Designing a minibinder for a Campylobacter YopX domain protein

The target, a YopX protein domain-containing protein from Campylobacter: MTTENVMKAKEIIAVLEAYINGEEIEFSGVDTYSWVDMTIPEWNFKKYKYRIKPIFKEEKIEPKFKKGDTIVHKELCDGTPLDRDSNFLVVDDIDLSKEKYRIYNNGLAIFEFFDIEEIDEDYLNIDDCLLYWEYYDDNYEAFTKTDLRYDKEDCIDYLHRTTSYLTPTPIYQLGARLKKGS

The starting minibinder, 94 residues long: SEEEDARLDLQYQRRIKRLARRLQVSMIRYAMKLGEAADAARAGDPEGAGRHAQIAAEVYQIILERIVTLRQTQLQYQRLLPELARRARERARQ

Here is the predicted structure of the unmutated complex.
Amino acid sequence: MTTENVMKAKEIIAVLEAYINGEEIEFSGVDTYSWVDMTIPEWNFKKYKYRIKPIFKEEKIEPKFKKGDTIVHKELCDGTPLDRDSNFLVVDDIDLSKEKYRIYNNGLAIFEFFDIEEIDEDYLNIDDCLLYWEYYDDNYEAFTKTDLRYDKEDCIDYLHRTTSYLTPTPIYQLGARLKKGS
Amino acid sequence: SEEEDARLDLQYQRRIKRLARRLQVSMIRYAMKLGEAADAARAGDPEGAGRHAQIAAEVYQIILERIVTLRQTQLQYQRLLPELARRARERARQ
């Protein structure tokens, strides 16, 4: 029995034990470095090699968004009309161990996983974007649009001091702008 | 080390995904700005049409730059993969 064969057996045992314990496994062709997530196990140690998916724990991750947040890519906040189904993502869950958000795409009716690093850098909560708002103006007894763009908090504060008890509605079709420092 | 190589591989994979997504977003912006320019022209607003078209031209330059950056990053990763595979095989023989 060769040392190489014993080491290969130890590697196989370690991967199988990790799989049984619920860890994520990647596979690659035996002669390549082409690691792909293994979703359904069809073990073939002649054709493929396997590894425990690497997880790096050197830094604590403080995710910017929480469950329920509706987010939009910063670059789409340039005044371009926004569509709720195709331009927005909804944070459904946070998996810190995998460093991913679980994101619901309403237009496709699917869940996807995105890297926290990418989302936190490139996206904003839509509530923090500058939007036009529809509100009920008690003085004119009619629905109207704000003259300026406001984020959600500022819009509510402004309207509470000057008008209606009704909650204002954002007008995504008139486009969003970035706040200073976004 | 095995940890260092795995980290480098993950960093490239994440960078490529992010670059591809940023390219996709700039393509969406371009299409929307062209549409706004066309709408302004049909509404008899040539100054507005011109403003939207100028923004579209700027976004188009961003698209070209992002195509190059994405391709260069993909090629760098493709050159790295045989080296990582060789290092993994060498570690397995020790």
């Amino acid at each position: 029995m060769t040392t190489e064969n014993v080491m290969k057996a130890k590697e196989i045992i370690a991967v199988l034990e990790a799989y049984i314990n619920g860890e994520e496994i990647e596979f690659s062709g035996v002669d390549t470095y082409s690691w792909v997530d293994m979703t359904i196990p069809e073990w073939n140690f002649k054709k493929y090699k396997y590894r425990i998916k690497p997880i790096f724990k050197e830094e604590k991750i403080e995710p910017k968004f929480k469950k329920g947040d509706t987010i939009v890519h910063k670059e789409l906040c340039d005044g371009t009309p926004l569509d709720r189904d195709s331009n927005f993502l909804v944070v459904d869950d946070i998996d810190l161990s995998k460093e991913k958000y679980r994101i619901y795409n309403n237009g496709l009716a699917i869940f996807e996983f995105f890297d926290i690093e990418e989302i936190d850098e490139d996206y904003l909560n839509i509530d923090d974007c500058l939007l036009y708002w529809e509100y009920y103006d008690d003085n004119y007894e009619a629905f109207t649009k704000t003259d300026l763009r406001y984020d959600k908090e500022d819009c509510i504060d402004y309207l509470h001091r000057t008008t209606s008890y009704l909650t204002p509605t954002p007008i995504y079709q008139l486009g969003a702008r970035l706040k200073k420092g976004s | 080390s095995e940890e260092e190589d795995a980290r480098l591989d993950l960093q490239y994979q994440r960078r490529i995904k992010r670059l591809a997504r940023r390219l996709q977003v700039s393509m969406i912006r371009y299409a929307m700005k062209l549409g706004e320019a066309a709408d302004a022209a049909r509404a008899g607003d040539p100054e507005g049409a011109g403003r939207h078209a100028q923004i579209a031209a700027e976004v188009y330059q961003i698209i070209l730059e992002r195509i190059v950056t994405l391709r260069q990053t993909q090629l760098q990763y493709q050159r790295l993969l045989p080296e990582l595979a060789r290092r993994a095989r060498e570690r397995a023989r020790q």

The site has three main parts. At one end, target loops present Tyr33, Pro54 and Phe56. In the middle lies an acidic patch of Asp115, Glu118, Glu121 and Asp122. Beyond it, target His73, Glu75 and Leu76 lead into a loop running from Asp78 to Pro81. The binder's first helix spans all three parts, with support from its second helix. All structures and outcomes here are computed predictions, and none has been checked by experiment.

In the first round, is R7E with R14D, R22F and V25M a gain-of-affinity combination? No, predicted affinity falls sharply. In the starting design, binder Arg7, Arg14 and Arg22 form salt bridges with target acids, while Val25 rests against target His73 and Leu76. The variant cannot be placed reliably on the target. Putting acids opposite acids is a plausible cause, though no single mutation can be blamed. The starting design remains the current lead.

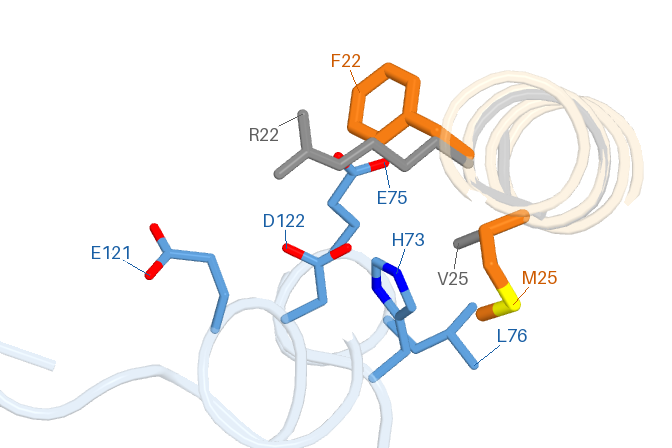
R22F and V25M, overlaid on the earlier design's pose near target His73, Glu75, Leu76, Glu121 and Asp122, with old side chains gray, new ones orange and target residues blue. Throughout, dashed lines are the polar contacts of just the one model drawn; a bond that most other predictions lack is treated as absent in the text.

Relative to the current lead, is the E36L variant a tighter or a looser binder? Tighter, by prediction, and it is carried forward. Both side chains at this first-helix position lie against target Pro81, but leucine probably suits the nonpolar ring better than glutamate does. Binder Arg18 also gains a salt bridge to target Glu121.

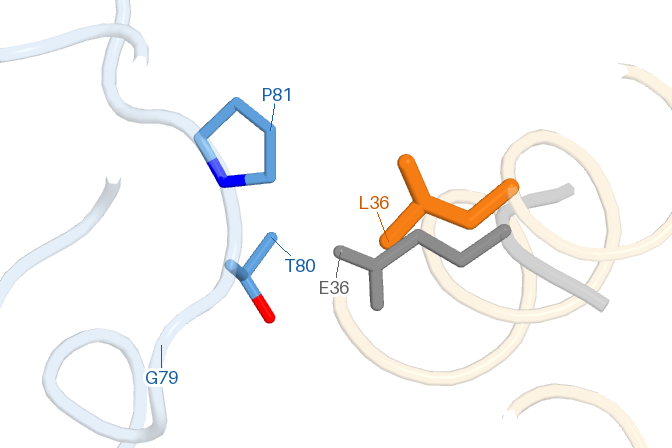
E36L beside target Gly79, Thr80 and Pro81.

What happens to binding if we go with R66L? Predicted binding gets weaker. Arg66 reaches from the binder's second helix to pair with target Glu75, whereas leucine makes no lasting contact. Binder Arg22 switches from target Asp122 to Glu75 and other salt bridges rearrange, apparently without making up the loss.

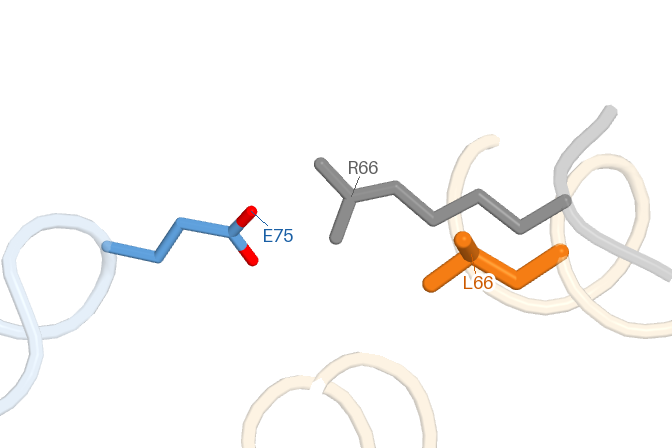
R66L beside target Glu75.

Are R7N, R21L, R22Q and A85L together expected to increase affinity? No, a large decrease is expected. Binder Arg7 lies against target Phe56, Arg21 and Arg22 pair with target Glu118 and Asp122, and Ala85 on the second helix touches target Thr32. The variant has no dependable bound arrangement to inspect, but losing three positive charges near an acidic surface is a likely contributor.

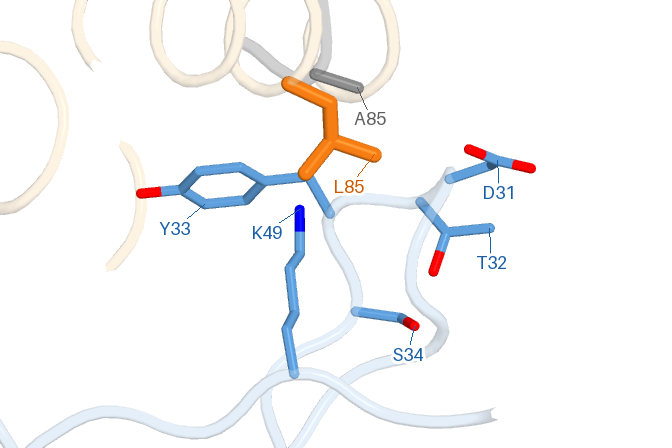
A85L, overlaid on the earlier design's pose near target Asp31, Thr32, Tyr33, Ser34 and Lys49.

Is the set A6V, R18D, V25N and L84A a help, a hindrance, or neither? A major hindrance to predicted binding. In the current lead, these positions meet target Pro54, the acidic patch, His73 with Leu76, and Tyr33, respectively. The new contacts are uncertain. Binder Asp18 may repel the acids that arginine attracts, while Asn25 and Ala84 may give up nonpolar contact.

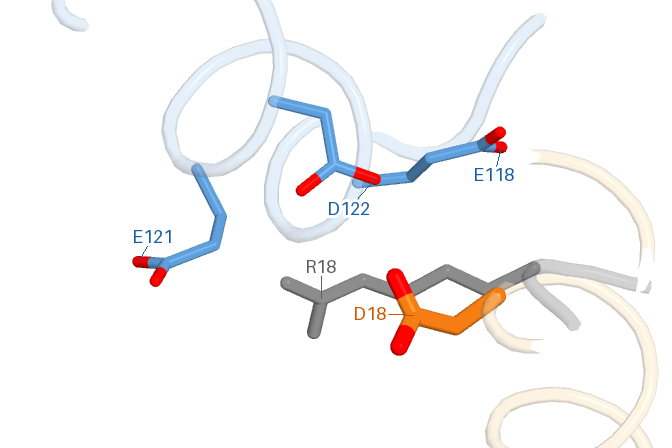
R18D, overlaid on the earlier design's pose near target Glu118, Glu121 and Asp122.

Do A6K, L36E, V59I and R66L bring a gain in affinity? No, they greatly reduce modelled affinity, and no convincing complex emerges. The set undoes the favorable leucine at target Pro81 and removes the arginine that pairs with target Glu75, both costly in earlier comparisons. The effects of binder Lys6, replacing an alanine against target Pro54, and Ile59, at a position without steady target contact, cannot be separated out.

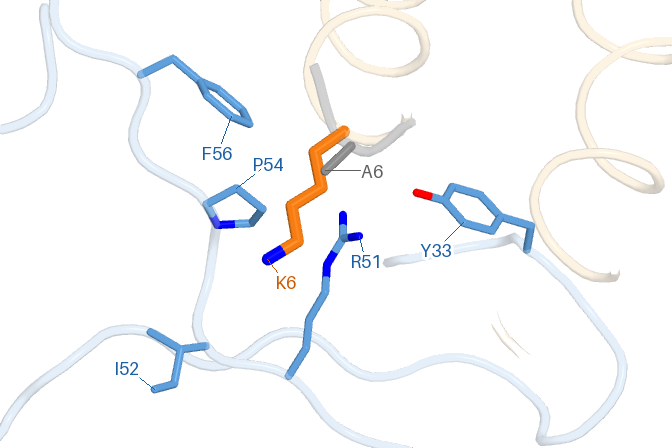
A6K, overlaid on the earlier design's pose near target Tyr33, Arg51, Ile52, Pro54 and Phe56.

Is the variant with E3M and K33G tighter or looser than the current lead? It is predicted to be tighter, and both mutations are carried forward. Binder Met3 touches target Phe56 as glutamate does, and may suit the aromatic ring better. Gly33 gives up lysine's hydrogen bond to target Thr80, while binder Leu36 gains contact with that threonine. Either mutation could be responsible.

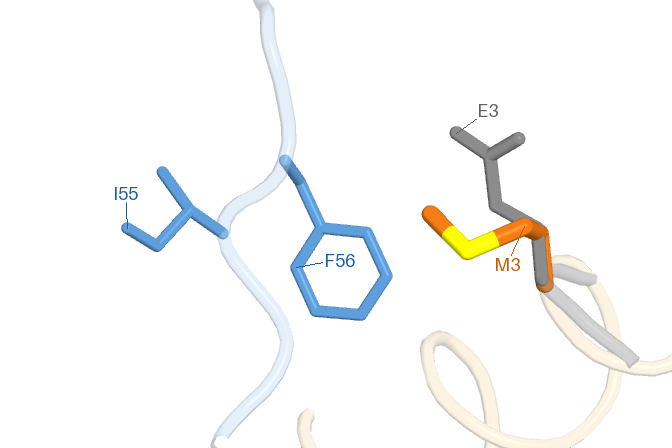
E3M beside target Ile55 and Phe56.

What happens to binding with M3E, M32G, G33H and Q76E? It improves in the prediction, making this the current lead. Binder His33 lies against target Asp78 and hydrogen-bonds to both Asp78 and Thr80, where glycine offers no stable contact. Gly32 only grazes the loop that methionine leans on, Glu3 only brushes target Phe56, and binder position 76 stays out of contact. The histidine is an attractive explanation, perhaps helped by a smaller neighbor, but this round does not isolate it.

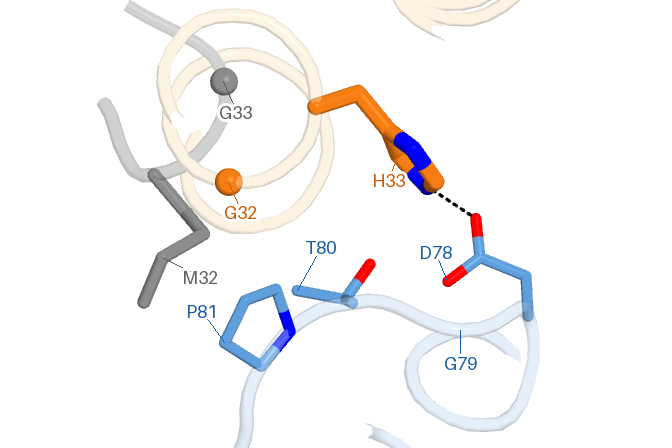
G33H and M32G beside target Asp78, Gly79, Thr80 and Pro81.

Should we expect higher affinity from E3K, A6L, H33N and L36V? No, a decrease is expected. Binder Asn33 keeps the hydrogen bond to target Thr80 but loses Asp78, while Val36 still meets target Pro81. Lys3 and Leu6 lose touch with target Phe56 and Pro54, and the binder sits differently. The cost could arise at either end of the first helix.

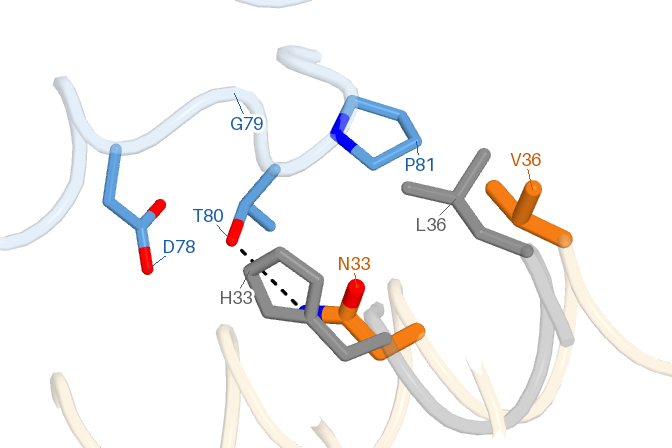
H33N and L36V beside target Asp78, Gly79, Thr80 and Pro81.

What is the verdict on G32S with R66S: help, hindrance, or neither? A large hindrance to computed binding. Binder Ser66 loses the salt bridge to target Glu75. Ser32, like glycine, only skims target Thr80 and Pro81, yet neighboring His33 no longer nestles against target Asp78. Both the missing charge and a disturbed fit at the loop may matter.

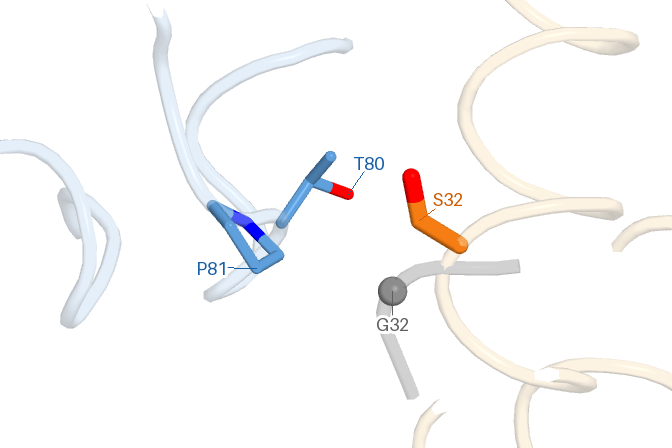
G32S beside target Thr80 and Pro81.

Is R22K with A38G a gain-of-affinity pair? No, predicted affinity is about the same, and the current lead stays. Binder Arg22 by now has only glancing contact with target His73, Glu75 and Asp122, and lysine preserves both that and the charge. Binder position 38 has no regular target partner as alanine or glycine.

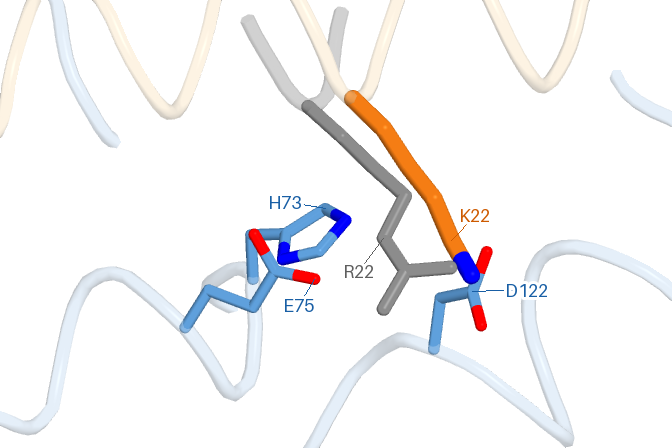
R22K beside target His73, Glu75 and Asp122.

Does G32F make a tighter or a looser binder? Much looser, by prediction. The phenylalanine gains contact with target Thr80, but binder His33 and Leu36 lose their close fit against target Asp78 and Pro81. A bulky ring here seems to hold its neighbors away from the loop, so an added contact can be a poor trade.

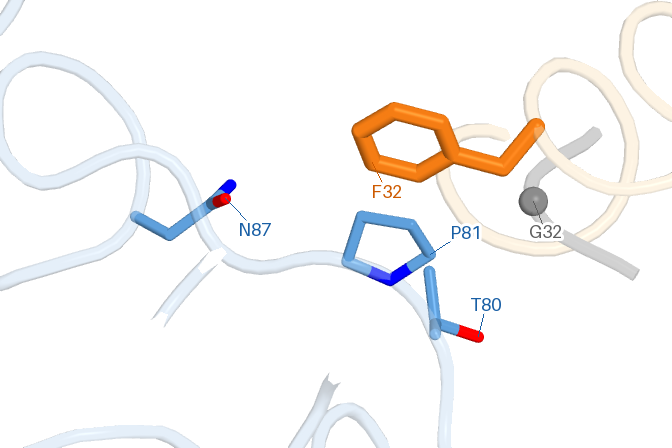
G32F beside target Thr80, Pro81 and Asn87.

What happens if we go with R66M and L81K? Modelled binding gets weaker. These second-helix mutations remove the salt bridge to target Glu75 and a faint contact with target Tyr33. The binder also moves, and its Arg21 fits less closely against target Glu118. The result agrees with the other replacements of Arg66, although Lys81 may contribute.

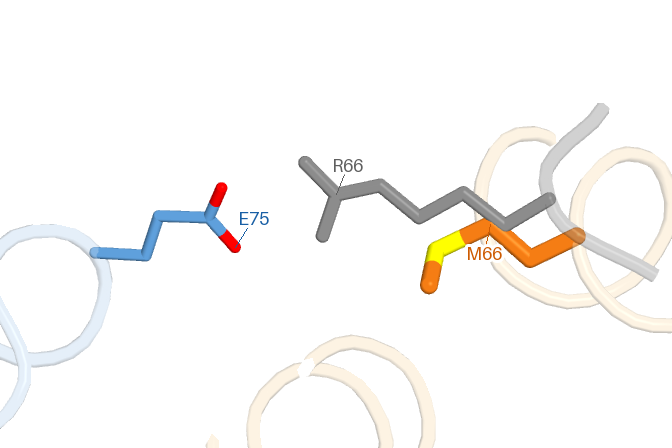
R66M beside target Glu75.

Is I28T expected to increase affinity? No, little change is expected, and it is not kept. Isoleucine and threonine at this first-helix position both contact target Leu76, which suggests that the smaller branched side chain is enough.

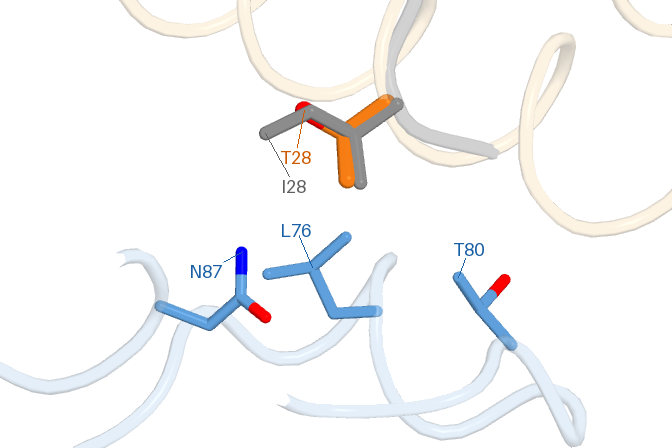
I28T beside target Leu76, Thr80 and Asn87.

Is E2V a help, a hindrance, or neither? Neither, really, for predicted binding, so the current lead stands. Neither side chain at the start of the first helix holds on to the target. The binder settles in a different position, which these contacts do not explain.

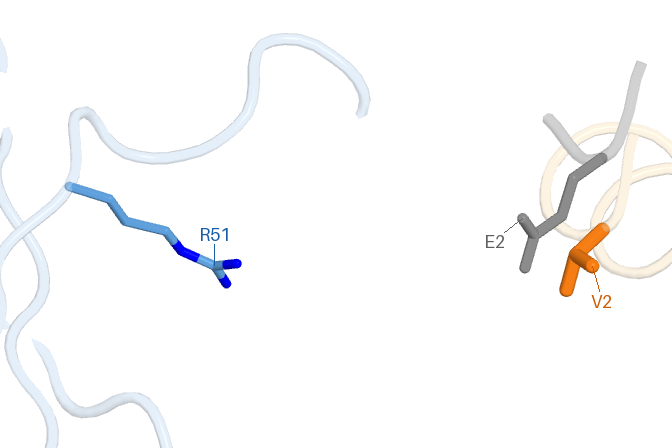
E2V with target Arg51.

The best design overall comes from the eighth round. It differs from the start by M32G, K33H, E36L and Q76E, ranks far above it, and has a confidently predicted interface.

Its sequence: SEEEDARLDLQYQRRIKRLARRLQVSMIRYAGHLGLAADAARAGDPEGAGRHAQIAAEVYQIILERIVTLRQTQLEYQRLLPELARRARERARQ

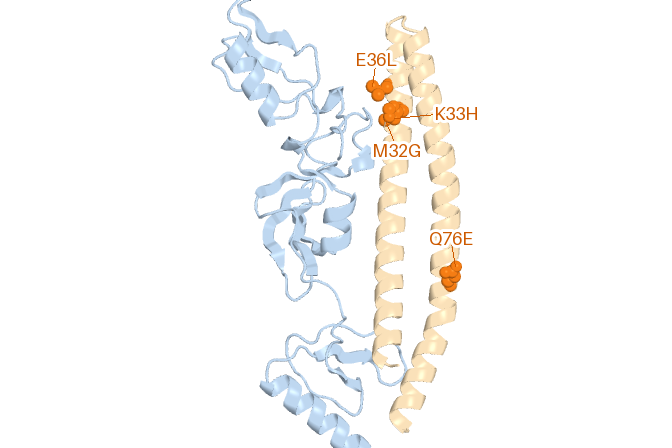
The whole final complex, with the target pale blue, the binder pale orange and side chains that differ from the start as orange spheres.

The predictions favor a binder that offers positive charge to the target's acids: Arg14 to Asp115, Arg18 to Asp122, Arg21 to Glu118, Arg29 to Asp78 and Arg66 to Glu75. Of these arginines, only Arg66 is tested alone. Nonpolar contacts flank the acidic patch, with binder Ala6 on target Pro54, Leu10 and the stem of Arg7 on target Phe56, Leu84 on target Tyr33, and Val25 and Ile28 on target Leu76. Lysine at binder position 22 and threonine at 28 are tolerated.

At the target's Asp78 to Pro81 loop, the favored binder combines a tiny residue at 32, a hydrogen-bonding histidine at 33 and a nonpolar leucine at 36. The predictions argue against a bulky ring at 32, glutamate at 36, losing Arg66, and sets of mutations that strip or reverse the positive charge facing the acidic patch.